The binder covers a largely helical surface of its target, a Polymerase/histidinol phosphatase N-terminal domain-containing protein from Coriobacteriales, where aromatic and aliphatic side chains lie between charged patches. Every structure and outcome here is a model's prediction, and experiments might show different effects on binding.

Target sequence: MAMEYGSPAGTLDLHMHSVYSDGSETVEGLIAAAQGMRLAGIAVTDHDCLRQLSSIRAAARGAAVPVLAGVEVSAMDPATGHKLHVLAYGLEATPAGDGPLERMVDATLFARTQLSLWQAWTIMRAGETFDGRELSLDEAIGVGSRSTGFYRQHLMEAFSHLPNADERHQACVKRLFKGGGIADRTVDYPAAEDAVRAIREQGGVAVLAHPGQMDSWAAVPGLVRAGLQGIEVHHPDHSLADVERARRVAAEYGLFATGGSDYHGTFGKPKAVGCRYIGADEAGERVSRLFEDEVRLS

Starting minibinder sequence: MKKLKRDVKSIKKAFKYLEKNIKYKSKKKKLSKEVKDKYKKIKKRIKKIPDKPEEIDDVFDEIQELYNMLY

In silico complex, binder last:
């Protein structure tokens, strides 16, 4: 039986970020936005940590919009060197915080926090300014105080005081963090197949995020052998050709389909909760089971 | 004087992040003697920075190294 979700009928936004990682919006704010858009359901999928899952579920209790608490796991394909992300749903943090996925993402989050602190320190000590202001590490840490880690988005908010989309903000990012800039350094990510296995070992459901954005297509056969279960078809960075390709890949490997906005608030590109989504018919029964299972995990 | 105060405040804040992570890791398993000794050394060095401001970048590097040891 097909269920209709929200208006437009049965739409789900299964990919967004809150203050718990590198987004600017609270979980409560994301829920309110989803209600305003009349979405049938959402998933809050912050980066590389499970510690926030219970808080997300608590914030969602009694909400008119069903909410999945998930994780976006940072990874890389060793064969190509391409970064990629794996979304994970149906997860539960262990009491000791030491499950197989928890250990993996703790390492990544640790490295990211270390890197972002180093970048902020480097920029401050170099005497870099924005509109005559020096970077304050104290302010940057304050911006990220609700996060499970410390992200570039937090230090840049404290440095530019401008939204991510602002041209001057972006020019600064390119100058400092890319092309040999003083803060141009990256994190080493776990192998993508190991990430899928860790998700499955901890009882989660693994979905390849936005393969068109990161050119992750070549990784799919190996990820499927590792236990990948779904693929993100609808995403703001997917062209029509990417959507069609993701559907073909889903059909070829028997993967269920998802869709989402990848919303980050003012810390991301200009977009809205629900700007991309998946309809209930395309999402199918596997996604319905995610929402059913989430009630038990709440 | 203002720059030194900013820098001392900043390195203390960076160290506070490290302390948070040490606390988190210690709940999971016992910290090594090497980690504990380096932590104590860094803590003492931070207190001395107002008297030895030229050491501040070296102390920050030590904080980064201890981060690596926690993982």
């Amino acid at each position: 039986m097909a269920m209709e979700y929200g208006s437009p009928a049965g739409t789900l936004d299964l990919h967004m970020h809150s203050v718990y990682s590198d987004g600017s919006e609270t979980v409560e704010g994301l829920i309110a936005a989803a209600q305003g858009m009349r979405l049938a359901g959402i998933a809050v999928t912050d980066h590389d940590c499970l510690r926030q899952l219970s808080s997300i579920r608590a914030a969602a209790r009694g909400a008119a919009v069903p909410v999945l608490a998930g994780v976006e796991v940072s990874a890389m394909d060793p064969a190509t060197g391409h970064k990629l992300h794996v979304l994970a749903y149906g997860l539960e943090a262990t009491p000791a915080g030491d499950g197989p996925l928890e250990r993996m993402v703790d390492a990544t989050l640790f490295a990211r926090t270390q890197l972002s602190l180093w970048q902020a320190w480097t920029i401050m000590r170099a005497g870099e300014t924005f509109d005559g202001r020096e970077l304050s590490l104290d302010e940057a840490i304050g911006v990220g105080s609700r996060s499970t880690g410390f992200y570039r988005q937090h230090l840049m908010e404290a440095f530019s005081h401008l939204p991510n989309a602002d041209e001057r903000h972006q020019a600064c990012v390119k100058r400092l963090f890319k092309g040999g800039g003083i803060a141009d350094r990256t994190v080493d990510y776990p192998a993508a197949e190991d990430a899928v296995r860790a998700i499955r070992e901890q009882g989660g459901v693994a979905v390849l995020a936005h393969p068109g954005q990161m050119d992750s297509w070549a990784a799919v056969p190996g990820l499927v052998r590792a236990g990948l279960q779904g693929i993100e078809v609808h995403h703001p960075d997917h062209s029509l050709a990417d959507v069609e390709r993701a559907r073909r890949v889903a059909a070829e490997y028997g993967l269920f389909a998802t869709g989402g906005s990848d919303y980050h608030g003012t810390f991301g590109k200009p977009k809205a909760v629900g700007c991309r989504y998946i309809g209930a018919d395309e999402a199918g029964e596997r996604v319905s089971r995610l929402f059913e299972d989430e009630v038990r995990l709440s | 004087m203002k720059k030194l105060k900013r820098d001392v405040k900043s390195i203390k804040k960076a160290f506070k992040y490290l302390e948070k992570n040490i606390k988190y890791k210690s709940k999971k398993k016992k910290l090594s003697k090497e980690v504990k000794d380096k932590y104590k050394k860094i803590k003492k060095r931070i207190k001395k920075i107002p008297d030895k401001p030229e050491e501040i970048d070296d102390v920050f590097d030590e904080i980064q190294e201890l981060y690596n040891m926690l993982y």

The binder's helices 1 and 3 lie across target F110, L117, W118 and W121, reaching target R51 and D106 at one end and R125, E134 and D138 at the other. Each variant is made from and compared with the reference, the best design so far, which is initially the starting sequence.

Problem: Binder Y71, in the terminal loop, rests against target D106, A107 and F110. What does the replacement Y71->Q do?

Solution: The predicted effect is neutral, and the reference stands. Q71 touches target A111 and hydrogen-bonds to Q114, which may compensate for the lost ring.

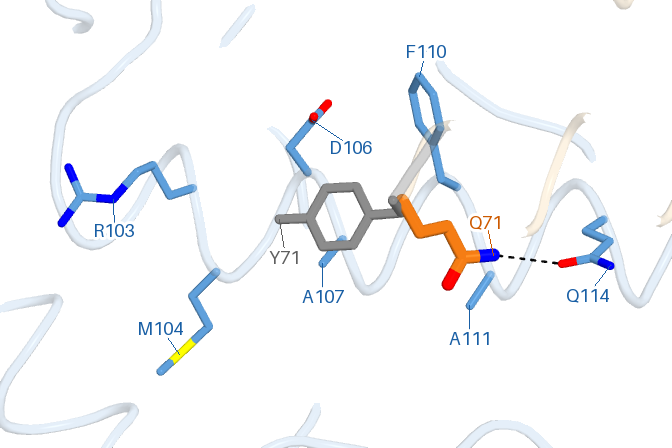
Y71->Q, with the old side chain gray, the new one orange and target residues, including F110, A111 and Q114, blue. Here and below, any dashes link polar atoms that lie close in one sampled model; a bond that most other predictions lack is treated as absent in the text.

Problem: On binder helix 1, D7 forms a salt bridge with target R125, while Y24 packs against and hydrogen-bonds to target R51 and D106. How does D7->N + Y24->K fare?

Solution: The predicted effect is strongly negative, and neither replacement is kept. Uncharged N7 loses the salt bridge, and K24 brings a positive charge near target R51. Either could be costly, and this variant cannot separate them.

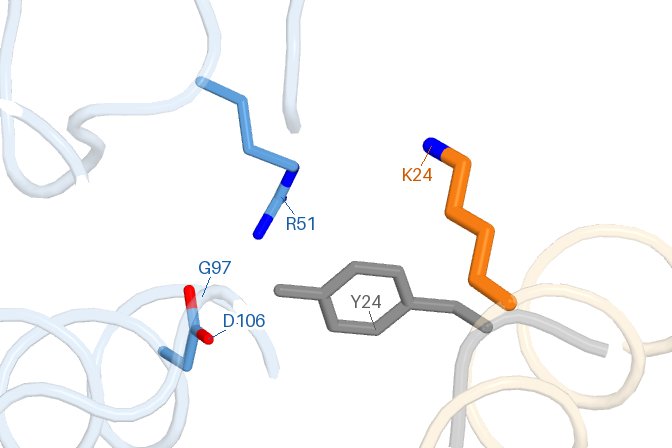
Y24->K beside target R51, G97 and D106.

Problem: In helix 1, binder R6 touches target M124 and pairs with E134 near the like-charged R125. Binder A14 grazes target L137 and I141, and binder N21 meets target F110. What follows from R6->H + A14->P + N21->R?

Solution: Together they have a neutral predicted effect, so the reference stays. The binder sits differently, with P14 brushing target W121 and neither H6 nor R21 holding a lasting contact. Proline usually strains a helix, and the contacts do not explain this tolerance.

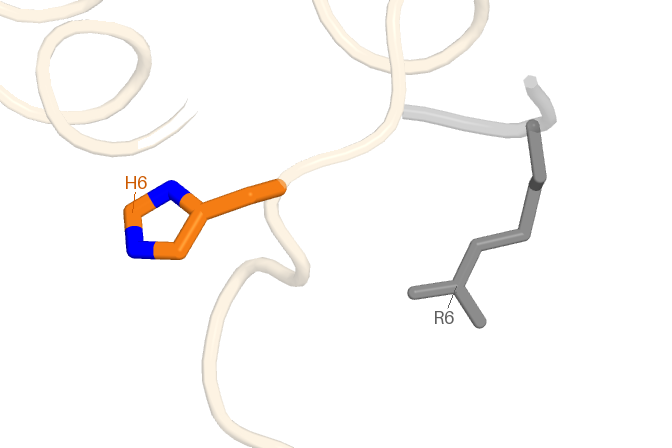
R6->H, with the old binder laid onto the new pose.

Problem: Binder I56, in helix 3, leans on target W121. What happens with I56->N?

Solution: This replacement has a large negative predicted effect and is dropped. N56 finds no stable partner, and distant binder K28 loses its bonds to target G97 and D106. A polar amide is probably a poor substitute for hydrocarbon against tryptophan's broad ring.

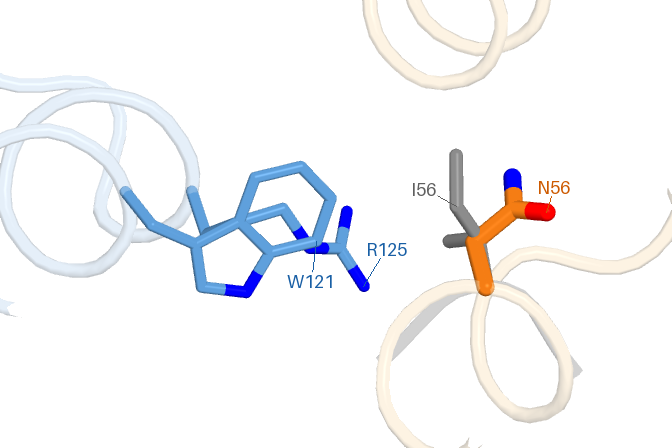
I56->N beside target W121 and R125.

Problem: Binder D57, in helix 3, hydrogen-bonds to target W121 and forms a salt bridge with R125. Binder Y71 still lies on target D106, A107 and F110. What comes of D57->E + Y71->Q?

Solution: The predicted effect is roughly nil, and neither is carried forward. E57 preserves both bonds and also packs against target R125, while Q71 only skims target A111 and Q114. Position 57 seems to accept either length of acid.

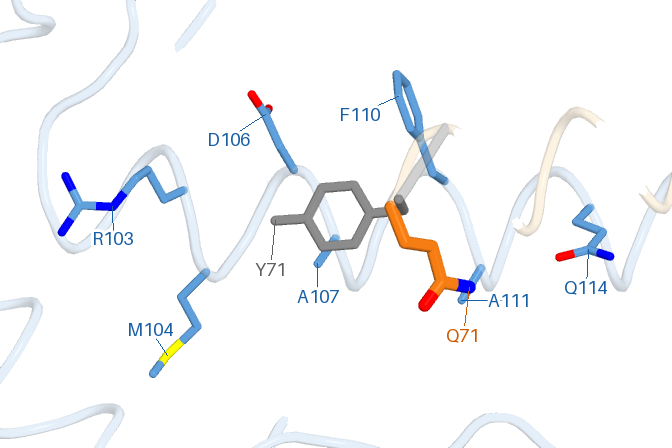
Y71->Q among target D106, A107, F110, A111 and Q114.

Problem: The ring of binder F60, in helix 3, sits against target W118 and W121. How does F60->Q compare?

Solution: Its predicted effect is strongly negative, so F60 stays. Q60 still reaches target W121 but leaves W118. Binder Q64 now touches W118, apparently without making up for the missing aromatic surface.

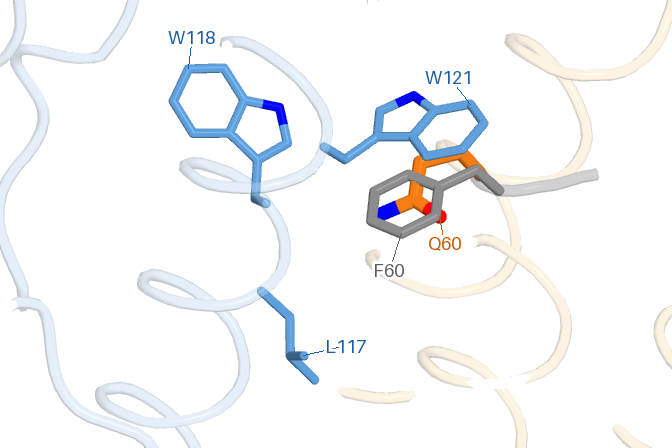
F60->Q beside target L117, W118 and W121.

Problem: Binder Y17, in helix 1, contacts target T113, I141 and F150. Binder Q64, in helix 3, hydrogen-bonds to target Q114, and binder Y71 covers target D106, A107 and F110. What results from Y17->R + Q64->M + Y71->Q?

Solution: The predicted effect is positive, and this variant becomes the reference. In a shifted pose, R17 hydrogen-bonds to the backbone of target D138 and lies along I141 and G142. M64 meets target L117 and W118, while Q71 makes only glancing contacts. Methionine plausibly suits that nonpolar patch, but no single replacement can take the credit.

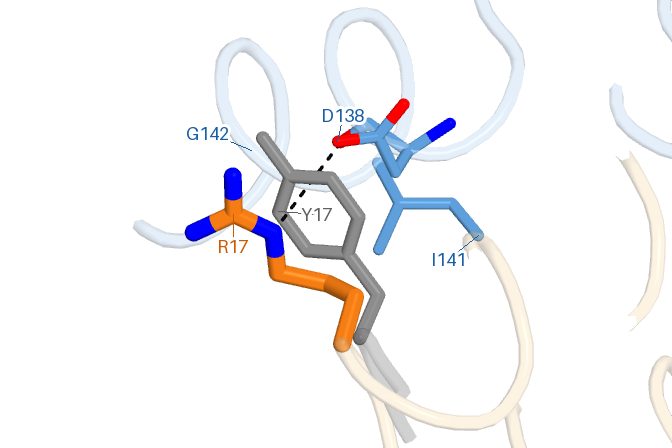
Y17->R near target D138, I141 and G142, with the old binder laid onto the new pose.

Problem: Binder R17 now lies against target D138, I141 and G142, bonding to the D138 backbone. What does R17->V bring?

Solution: With a positive predicted effect, V17 enters the reference. The pose shifts again, V17 nestles against target L117 and I141, and binder K3 and K9 gain salt bridges to target E134 and D138, respectively. A compact hydrophobic group may let helix 1 settle more comfortably.

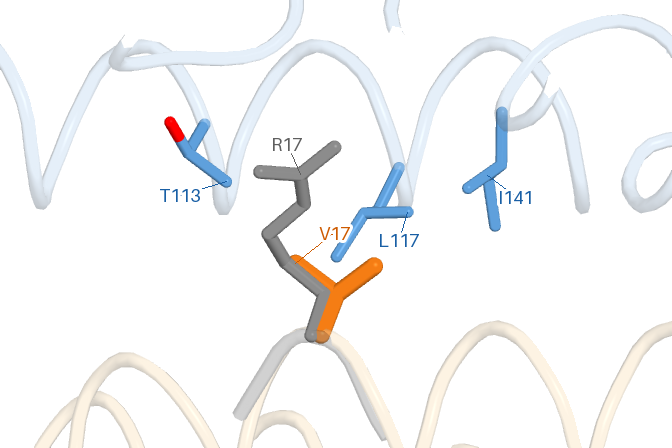
R17->V near target T113, L117 and I141, with the old binder superimposed on the new pose.

Problem: Binder Y24 touches target R51 and hydrogen-bonds to D106, while binder F60 rests on target W118 and W121. Where does Y24->R + F60->R lead?

Solution: The predicted effect is strongly negative, and the reference holds. The binder cannot be placed reliably, so its new contacts are unknown. Plausibly, arginine is repelled near target R51 and fits the tryptophan patch less well than phenylalanine.

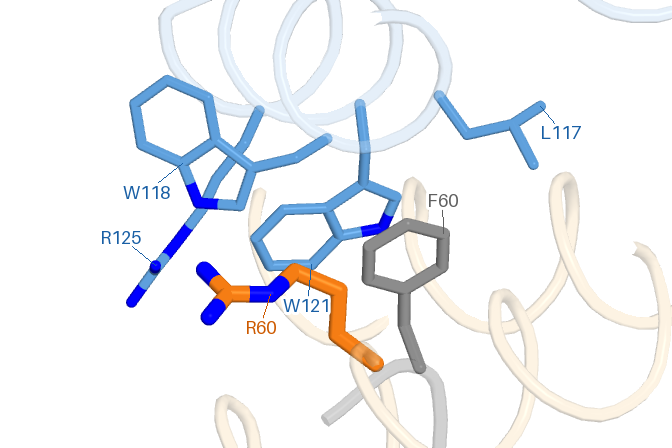
F60->R with target L117, W118, W121 and R125.

Problem: Binder V17 contacts target L117 and I141, and binder D57 bonds to target W121 and R125. What is the effect of V17->F + D57->I?

Solution: A large negative effect is predicted, and both are discarded. F17 meets target T113 and G149 instead, while I57 loses the acid's bonds and scarcely reaches target R125. Bulk at 17, the missing carboxylate at 57, or both may be responsible.

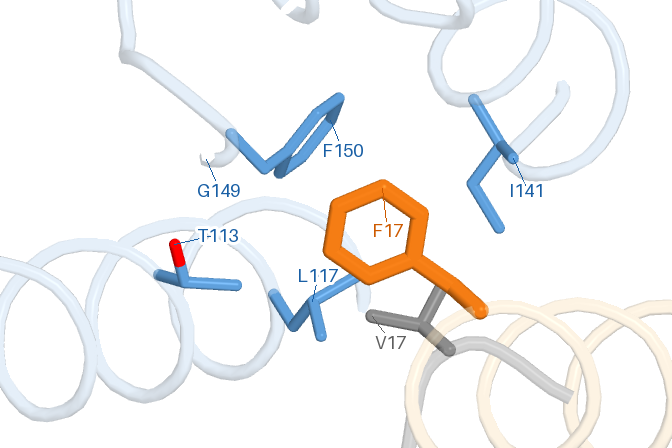
V17->F among target T113, L117, I141, G149 and F150.

Problem: Binder R6 touches target M124 and pairs with E134. Binder K25, in helix 1, and L70, in helix 3, both contact target F110. How does R6->A + K25->H + L70->F turn out?

Solution: The predicted effect is negative, leaving the reference unchanged. A6 has no persistent contact, H25 only brushes target F110, and F70 still packs against it. The lost salt bridge may matter, although the earlier H6 variant gives it up without a net penalty in a different pose.

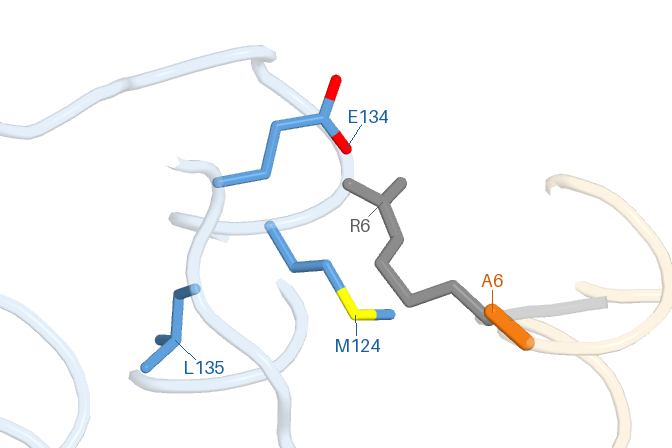
R6->A near target M124, E134 and L135.

Problem: In helix 1, binder I11 rests on target W121, and binder K28 bonds to the target's G97 backbone and D106. Binder L70 meets target F110. What does I11->E + K28->M + L70->I do?

Solution: None is kept, as the predicted effect is negative. E11 still touches target W121, M28 touches target G97 without lysine's bonds, and I70 hardly reaches target F110. Placing an acid against tryptophan, losing polar bonds and loosening the packing could each contribute.

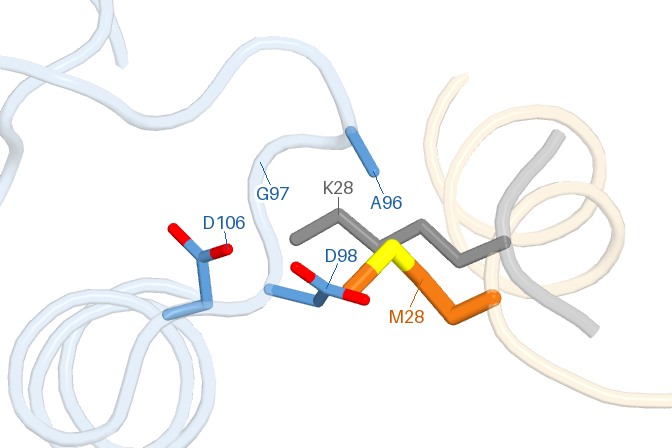
K28->M near target A96, G97, D98 and D106.

Problem: Binder I11 lies against target W121. What happens with I11->L?

Solution: Here the predicted effect is neutral, so I11 remains. L11 keeps the same contact, suggesting that the branching of this hydrocarbon matters little.

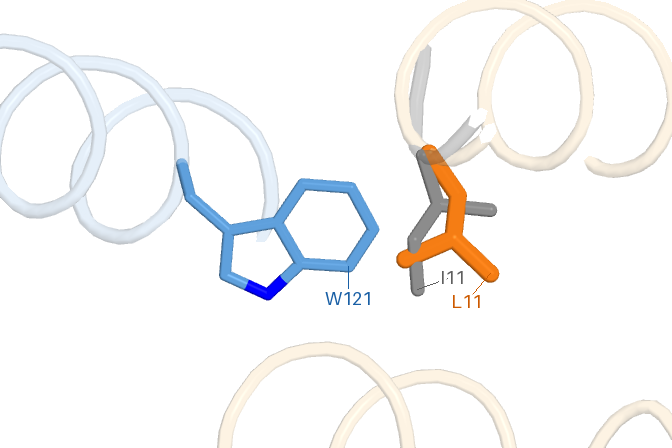
I11->L beside target W121.

Problem: In helix 1, binder K9 forms a salt bridge with target D138, and binder N21 touches target F110. How does K9->R + N21->D fare?

Solution: The predicted effect is positive, and both join the reference. R9 only grazes target D138, while D21 stays on target F110. Binder Y24, M64 and Y67 gain packing against target F110, L117 and T113, respectively. Closer seating may help, but the replaced residues' own contacts do not explain the gain.

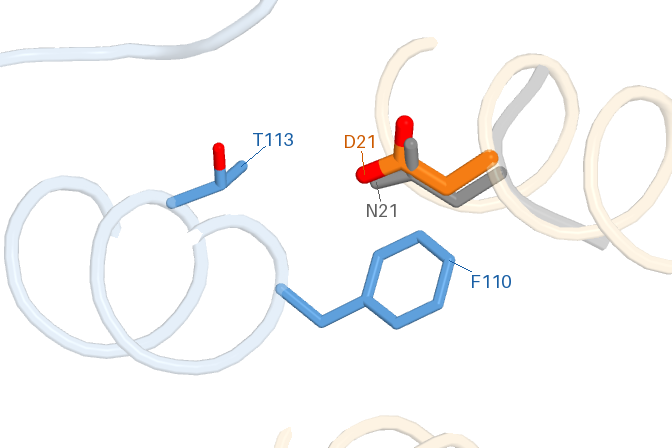
N21->D beside target F110 and T113.

This variant is the best overall, carrying K9->R + Y17->V + N21->D + Q64->M + Y71->Q. Relative to the start, the predicted effect is strongly positive, and the interface is modelled with confidence.

Final sequence: MKKLKRDVRSIKKAFKVLEKDIKYKSKKKKLSKEVKDKYKKIKKRIKKIPDKPEEIDDVFDEIMELYNMLQ

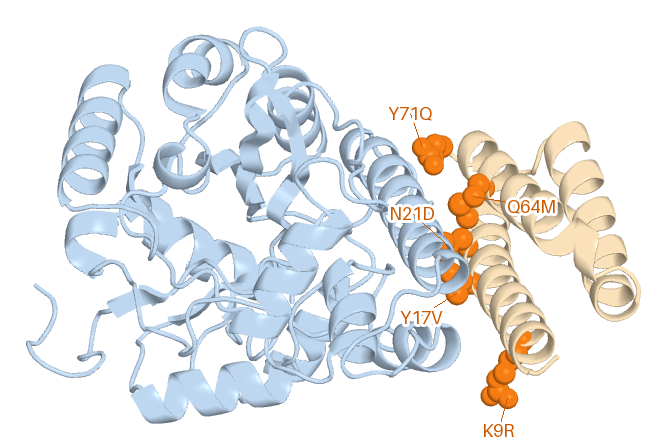
The final complex, with the target pale blue, the binder pale orange and side chains that differ from the start as orange spheres.

The predictions favor nonpolar cover for target L117, W118 and W121. The clearest cases are binder I56 and F60, where a polar amide alone is very costly. The models also prefer compact valine to arginine at binder position 17 and accept isoleucine or leucine at 11. Binder M64 extends this cover, though its contribution is never isolated, while binder Y24, Y67 and L70 gather around target F110.

At the edges, the favored designs keep acids at binder positions 7 and 57 facing target R125, and tyrosine at 24 beside target R51 and D106. Evidence from combined replacements is less certain, but it argues against removing those acids, putting a positive charge at binder position 24 or 60, an acid at 11, or a bulky ring at 17.